Scientist: The target is a T9SS C-terminal target domain-containing protein from Ignavibacteriota, possibly just one domain of it: MEFELLQNYPNPFNPTTTIKFTIPNVGDEYIRPLQTRLIVYDILGREVATLVNTKLQSGNHEVKFDGRNLSSGVYFYKLDVDNIYSASKKMMLIK

The starting binder is an antibody Fv: VH: EVQLVQSGAEVKKPGSSVKVSCKASGGSSDEYIDSWVRQAPGQGLEWMGVIVSELDYENYAQKFQGRVTITADESTSTAYMELSSLRSEDTAVYYCARQKYSQPSSISWGQGTLVTVSS VL: NFMLTQPHSVSESPGKTVTISCTRSSGDFKIEGPQWYQQRPGSAPTTVIYEYDKRPSGVPDRFSGSIDSSSNSASLTISGLKTEDEADYYCQSLDYDRQELVFGGGTKLTVL

Where do they meet?

Colleague: On strands carrying Y41, V74, F76, K78 and S88 to K90, and on the loops D42 to E47 and S71 to S72. Target residues have no prefix, while H: and L: mark the antibody's heavy and light chains, each numbered sequentially. The structures and the effects on binding are all computational predictions, not experimental measurements.

Scientist: The first step changes L to F at position H:55, S to I at H:102 and L to W at L:94. What happens?

Colleague: H:L55 in CDR-H2 rests on F76, S88 and K89, H:S102 in CDR-H3 on Y41, and L:L94 in CDR-L3 on D42, I43 and L44. The step is expected to hurt badly, so the start remains the baseline. No reliable bound arrangement emerges, so crowding by the larger side chains is only a guess.

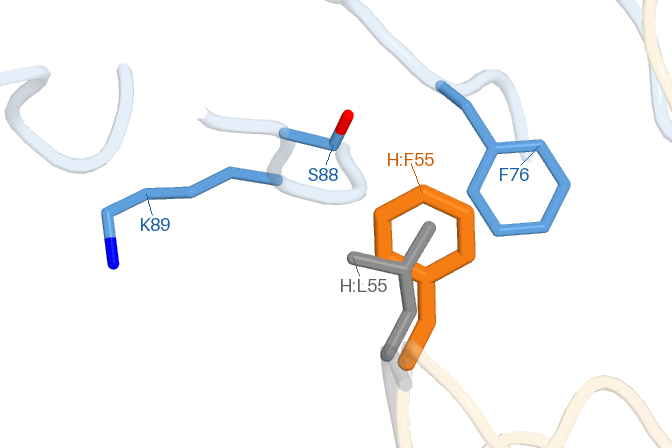
L to F at H:55 near F76, S88 and K89, with the old side chain gray, the new one orange and target residues blue. Here and below, any dashes link polar atoms that lie close in one sampled model; the discussion ignores those that don't recur across predictions.

Scientist: What about Y to F at H:57, Y to H at H:101 and D to G at L:97?

Colleague: H:Y57 covers I43, V74 and F76. H:Y101 meets Y41, F76 and K78 and hydrogen-bonds to S88, while L:D97 grazes S72. These changes are expected to hurt and are dropped. The antibody shifts, leaving H:F57 on F76 alone and H:H101 on Y41 and G45. Poorer coverage around F76 may be the cost.

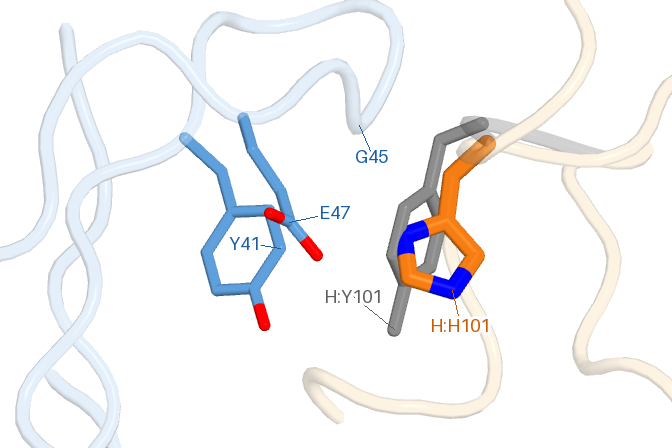
Y to H at H:101 near Y41, G45 and E47, with the old binder overlaid on the new pose.

Scientist: And Y to M at H:101 with L to K at L:94?

Colleague: The tyrosine spans Y41, F76 and K78, and the leucine D42 to L44. This pair is expected to hurt greatly, so the baseline stands. H:M101 loses K78 and the S88 bond, and L:K94 leaves D42 rather than pairing with it. Losing a ring and putting charge against I43 and L44 could both matter.

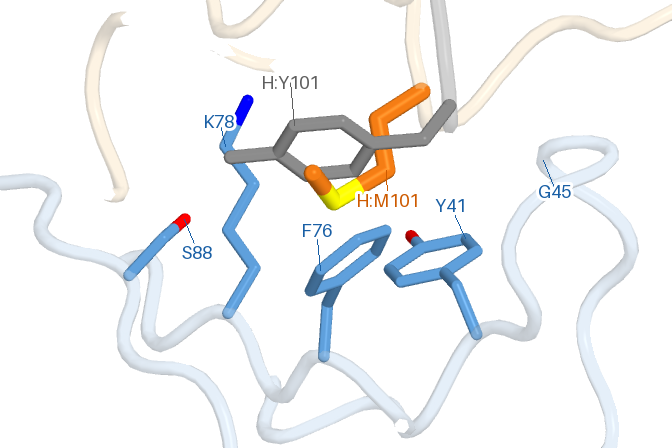
Y to M at H:101 among Y41, F76, K78 and S88.

Scientist: Next come S to G at H:102, Y to A at L:96 and L to N at L:101.

Colleague: H:S102 touches Y41, and L:L101 touches L44. L:Y96 hydrogen-bonds to D42 and R46 and lies against D42, S71 and Y75. The set is expected to hurt and is discarded. H:G102 makes a backbone hydrogen bond with G45, but L:A96 and L:N101 hardly reach the target, which probably outweighs it.

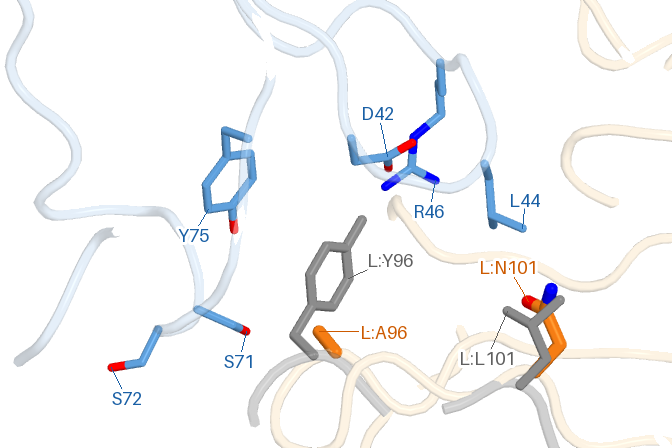
Y to A at L:96 and L to N at L:101, near D42, L44, R46 and Y75.

Scientist: How about Y to F at H:101 and P to L at H:104?

Colleague: H:Y101 has its ring on Y41 and F76 and its bond to S88, while H:P104 only skims L44 and G45. Together the changes are expected to help, and both enter the baseline. H:F101 keeps both aromatic neighbors, H:L104 reaches L44 and R46, and H:E31 now bonds to S88. Added nonpolar contact may explain the gain, though neither change is isolated.

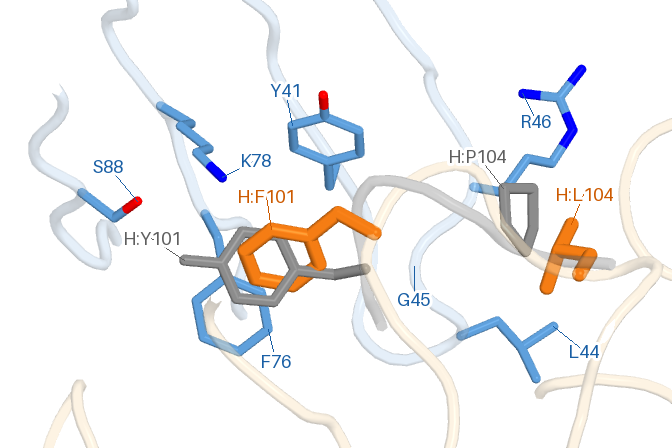
Y to F at H:101 and P to L at H:104, near Y41, L44, R46 and F76.

Scientist: Then V to F at H:52, F to V at H:101 and E to W at L:32?

Colleague: H:V52 and H:F101 share F76, the latter also meeting Y41, and L:E32 in CDR-L1 has a backbone hydrogen bond to R46. The trio is expected to hurt severely, and none is kept. H:F52 still meets F76, but H:V101 loses it, and L:W32 trades R46 for S71. Valine seems too short to bridge the target's rings.

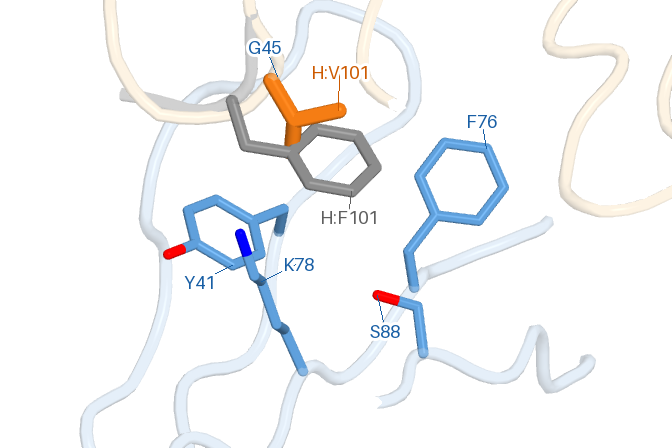
F to V at H:101 beside Y41 and F76.

Scientist: What of F to W at H:101 with E to S at L:32?

Colleague: Again the originals bridge Y41 and F76 and bond to R46, respectively. This is expected to hurt, leaving the baseline alone. H:W101 keeps both rings and reaches S88, which H:E31 loses, while L:S32 only brushes R46. The larger indole may displace its neighbor.

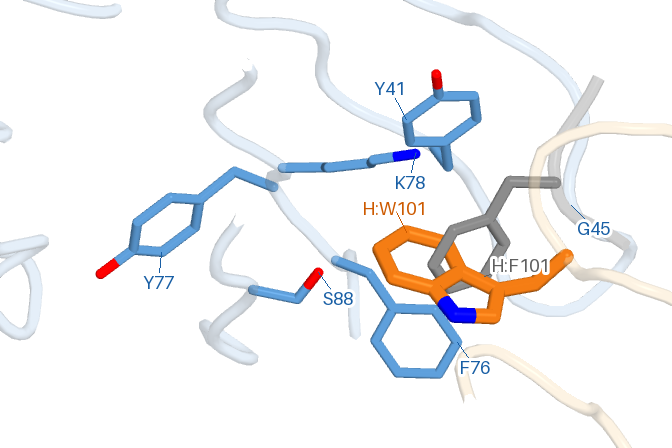
F to W at H:101 near Y41, F76, K78 and S88.

Scientist: And L to Y at L:94 alone?

Colleague: The leucine now sits on D42 and I43. Replacing it is expected to hurt, so it stays. Tyrosine contacts I43 and L44 instead, and L:Q99 comes away from I43 and G73. The spot seems to suit a compact hydrophobe, consistent with the tryptophan and lysine steps.

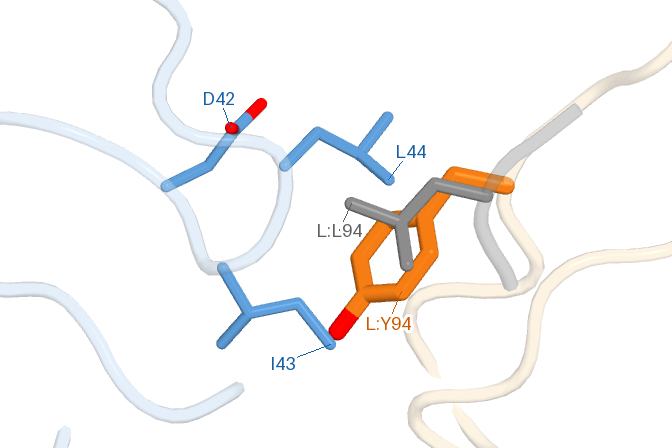
L to Y at L:94 against D42, I43 and L44.

Scientist: What does S to G at H:102 do by itself?

Colleague: In this baseline the serine hydrogen-bonds to Y41 and E47, and its backbone pairs with that of G45. Glycine is expected to help and is carried forward. Only the G45 bond remains, so the contacts don't explain the gain, though glycine might ease backbone strain. Its earlier appearance probably suffers from the accompanying light-chain changes.

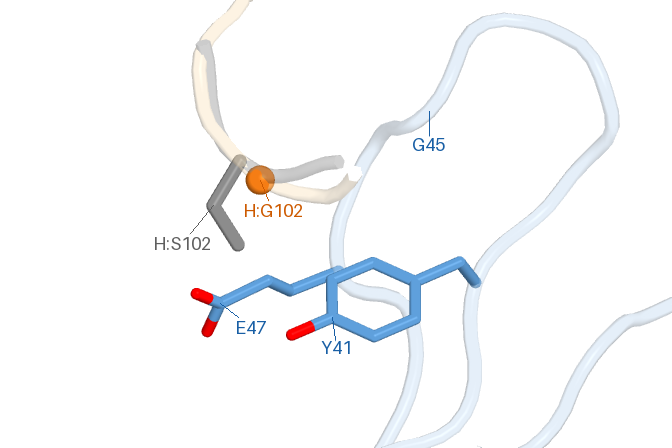
S to G at H:102 near Y41, G45 and E47.

Scientist: Now D to L at H:34, L to V at H:55 and D to S at L:97?

Colleague: H:D34 has no lasting target contact, and L:D97 grazes S72. H:L55 meets F76, S88 and K89, with a backbone bond to K90. The combination is expected to help, and all three join the baseline. H:V55 keeps that packing without the bond, while H:Y57 gains K90 and H:F101 gains K78. H:L34 and L:S97 add no contacts. The loops may settle more closely, but no single change can be credited.

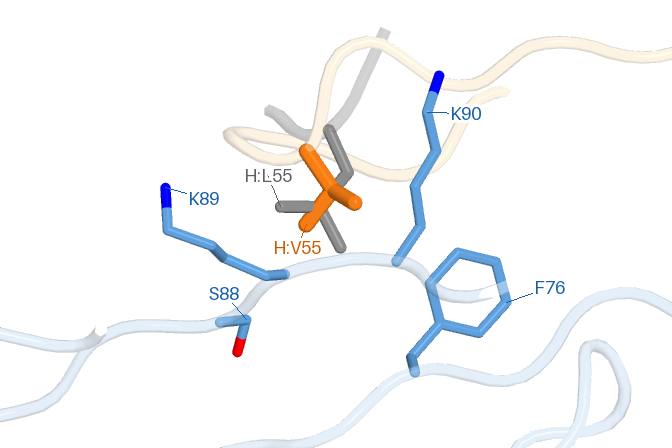
L to V at H:55 beside F76, S88, K89 and K90.

Scientist: What about D to Q at H:30?

Colleague: This CDR-H1 aspartate scarcely reaches K78. Little difference is expected, and the baseline holds. Glutamine skims S86, and H:E31 moves its bond from S88 to S86, plausibly an even trade.

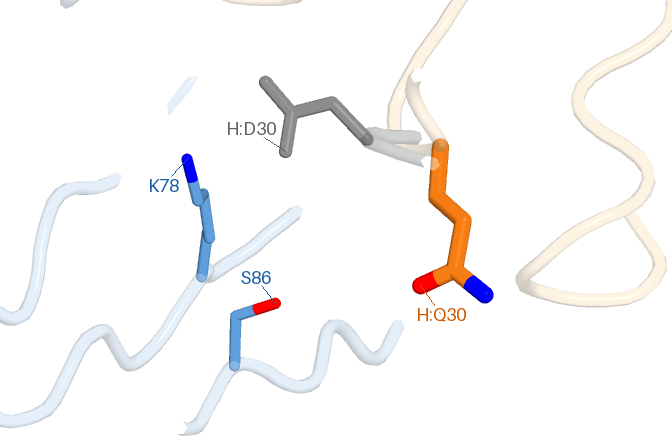
D to Q at H:30 near K78 and S86.

Scientist: And E to F at H:54 with E to Y at L:32?

Colleague: H:E54 brushes S88, and L:E32 leans on R46. These changes are expected to hurt substantially and are left out. The new rings lie against the same partners, with L:Y32 adding a backbone bond to R46, but H:G102 loses its G45 bond. Bulk may disturb CDR-H3, and removing negative charge near a site rich in basic residues may also cost.

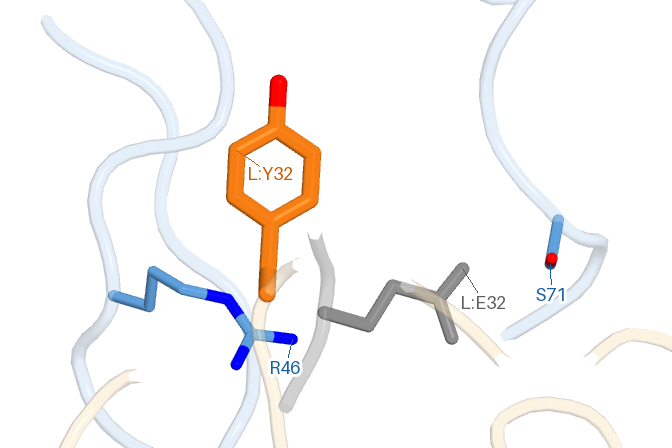
E to Y at L:32 near R46 and S71.

Scientist: How do E to D at H:31, Q to S at H:103 and E to S at L:32 fare?

Colleague: H:E31 forms a salt bridge with K78 and bonds to S88, H:Q103 grazes G45, and L:E32 contacts R46. The expected effect is neutral, so nothing is adopted. H:D31 keeps the S88 bond without the bridge, and both serines make only glancing contact. That bridge appears dispensable.

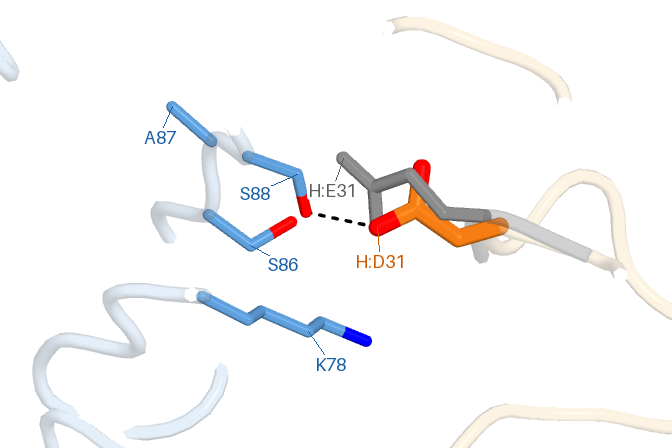
E to D at H:31 near K78, S86 and S88.

Scientist: And E to S at L:32 on its own?

Colleague: Glutamate rests against R46. The change is expected neither to help nor to hurt, and isn't kept. Serine makes a backbone bond to R46, so charge here seems optional. This suggests tryptophan at H:101 is the liability in their earlier pairing, although the baseline differs.

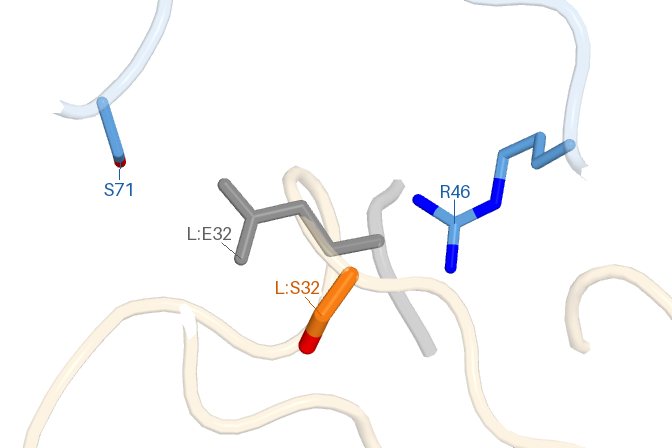
E to S at L:32 beside R46 and S71.

Scientist: What about Q to K at H:99?

Colleague: Glutamine hydrogen-bonds to the backbone of L44. Predicted binding stays about level, and glutamine remains. Lysine keeps the bond and also lies against L44, so either donor may serve.

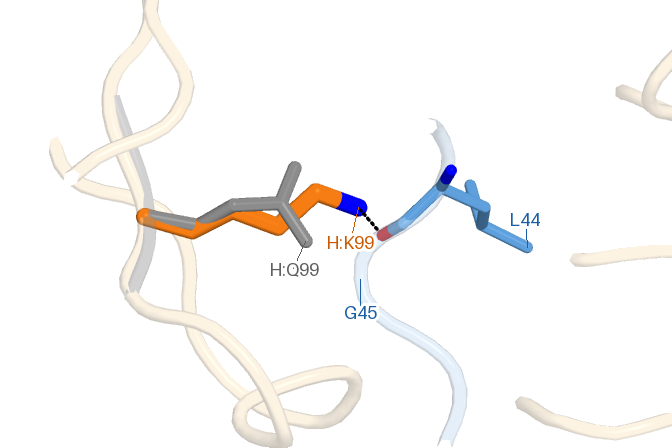
Q to K at H:99 near L44 and G45.

Scientist: And E to D at H:31 with I to S at L:31?

Colleague: H:E31 engages K78 and S88, while L:I31 is only just in reach of R46. No real shift is expected, and the baseline is unchanged. H:D31 retains both the salt bridge and the hydrogen bond, and L:S31 stays peripheral, which likely explains the tolerance.

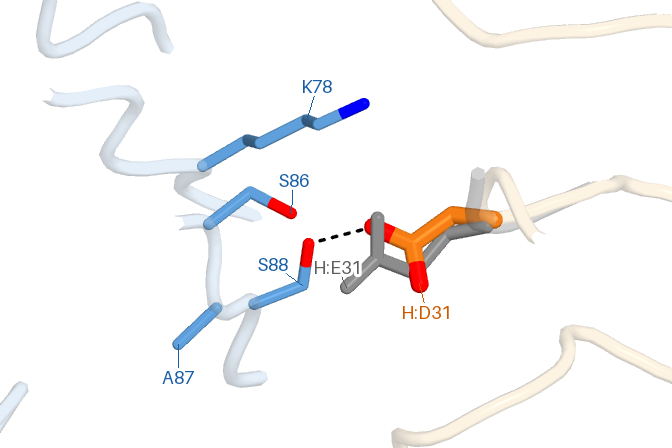
E to D at H:31 alongside K78 and S88.

Scientist: Which design comes out best overall?

Colleague: The one with H:L34, H:V55, H:F101, H:G102, H:L104 and L:S97, which together are expected to help greatly relative to the start: VH: EVQLVQSGAEVKKPGSSVKVSCKASGGSSDEYILSWVRQAPGQGLEWMGVIVSEVDYENYAQKFQGRVTITADESTSTAYMELSSLRSEDTAVYYCARQKFGQLSSISWGQGTLVTVSS VL: NFMLTQPHSVSESPGKTVTISCTRSSGDFKIEGPQWYQQRPGSAPTTVIYEYDKRPSGVPDRFSGSIDSSSNSASLTISGLKTEDEADYYCQSLDYSRQELVFGGGTKLTVL

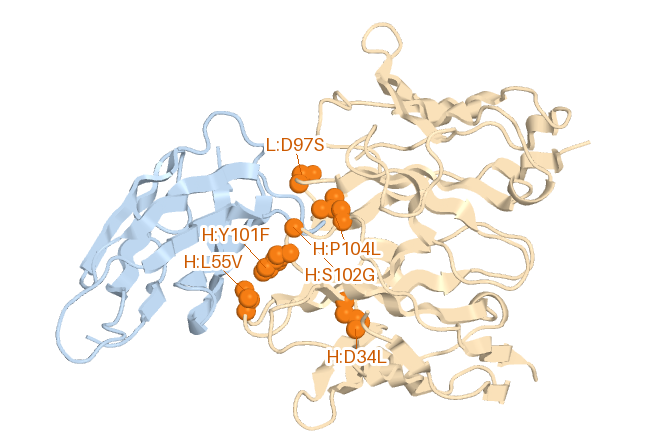
The whole final complex, with the target pale blue, the binder pale orange and side chains that differ from the start as orange spheres.

Scientist: So what does this target want from a binder?

Colleague: The predictions favor nonpolar cover over Y41, I43, L44 and F76. Phenylalanine at H:101 bridges Y41 and F76, supported by valines at H:52 and H:55 and tyrosine at H:57. Leucines at H:104, L:94 and L:101 surround the D42 to R46 loop. That loop also takes hydrogen bonds from tyrosine at L:96, a donor at H:99 and the backbone of glycine at H:102. Glycine there and leucine at L:94 have support from single changes, while most other preferences rest on combined changes or modeled contacts.

The models tolerate either acid at H:31 and polar substitutions at H:30, L:31 and L:32. They disfavor designs with bulk or charge at L:94, histidine, methionine, valine or tryptophan at H:101, or alanine at L:96 with asparagine at L:101. New aromatic rings at H:52, H:54, H:55 or L:32 also call for caution, as each appears only in a combination expected to hurt badly.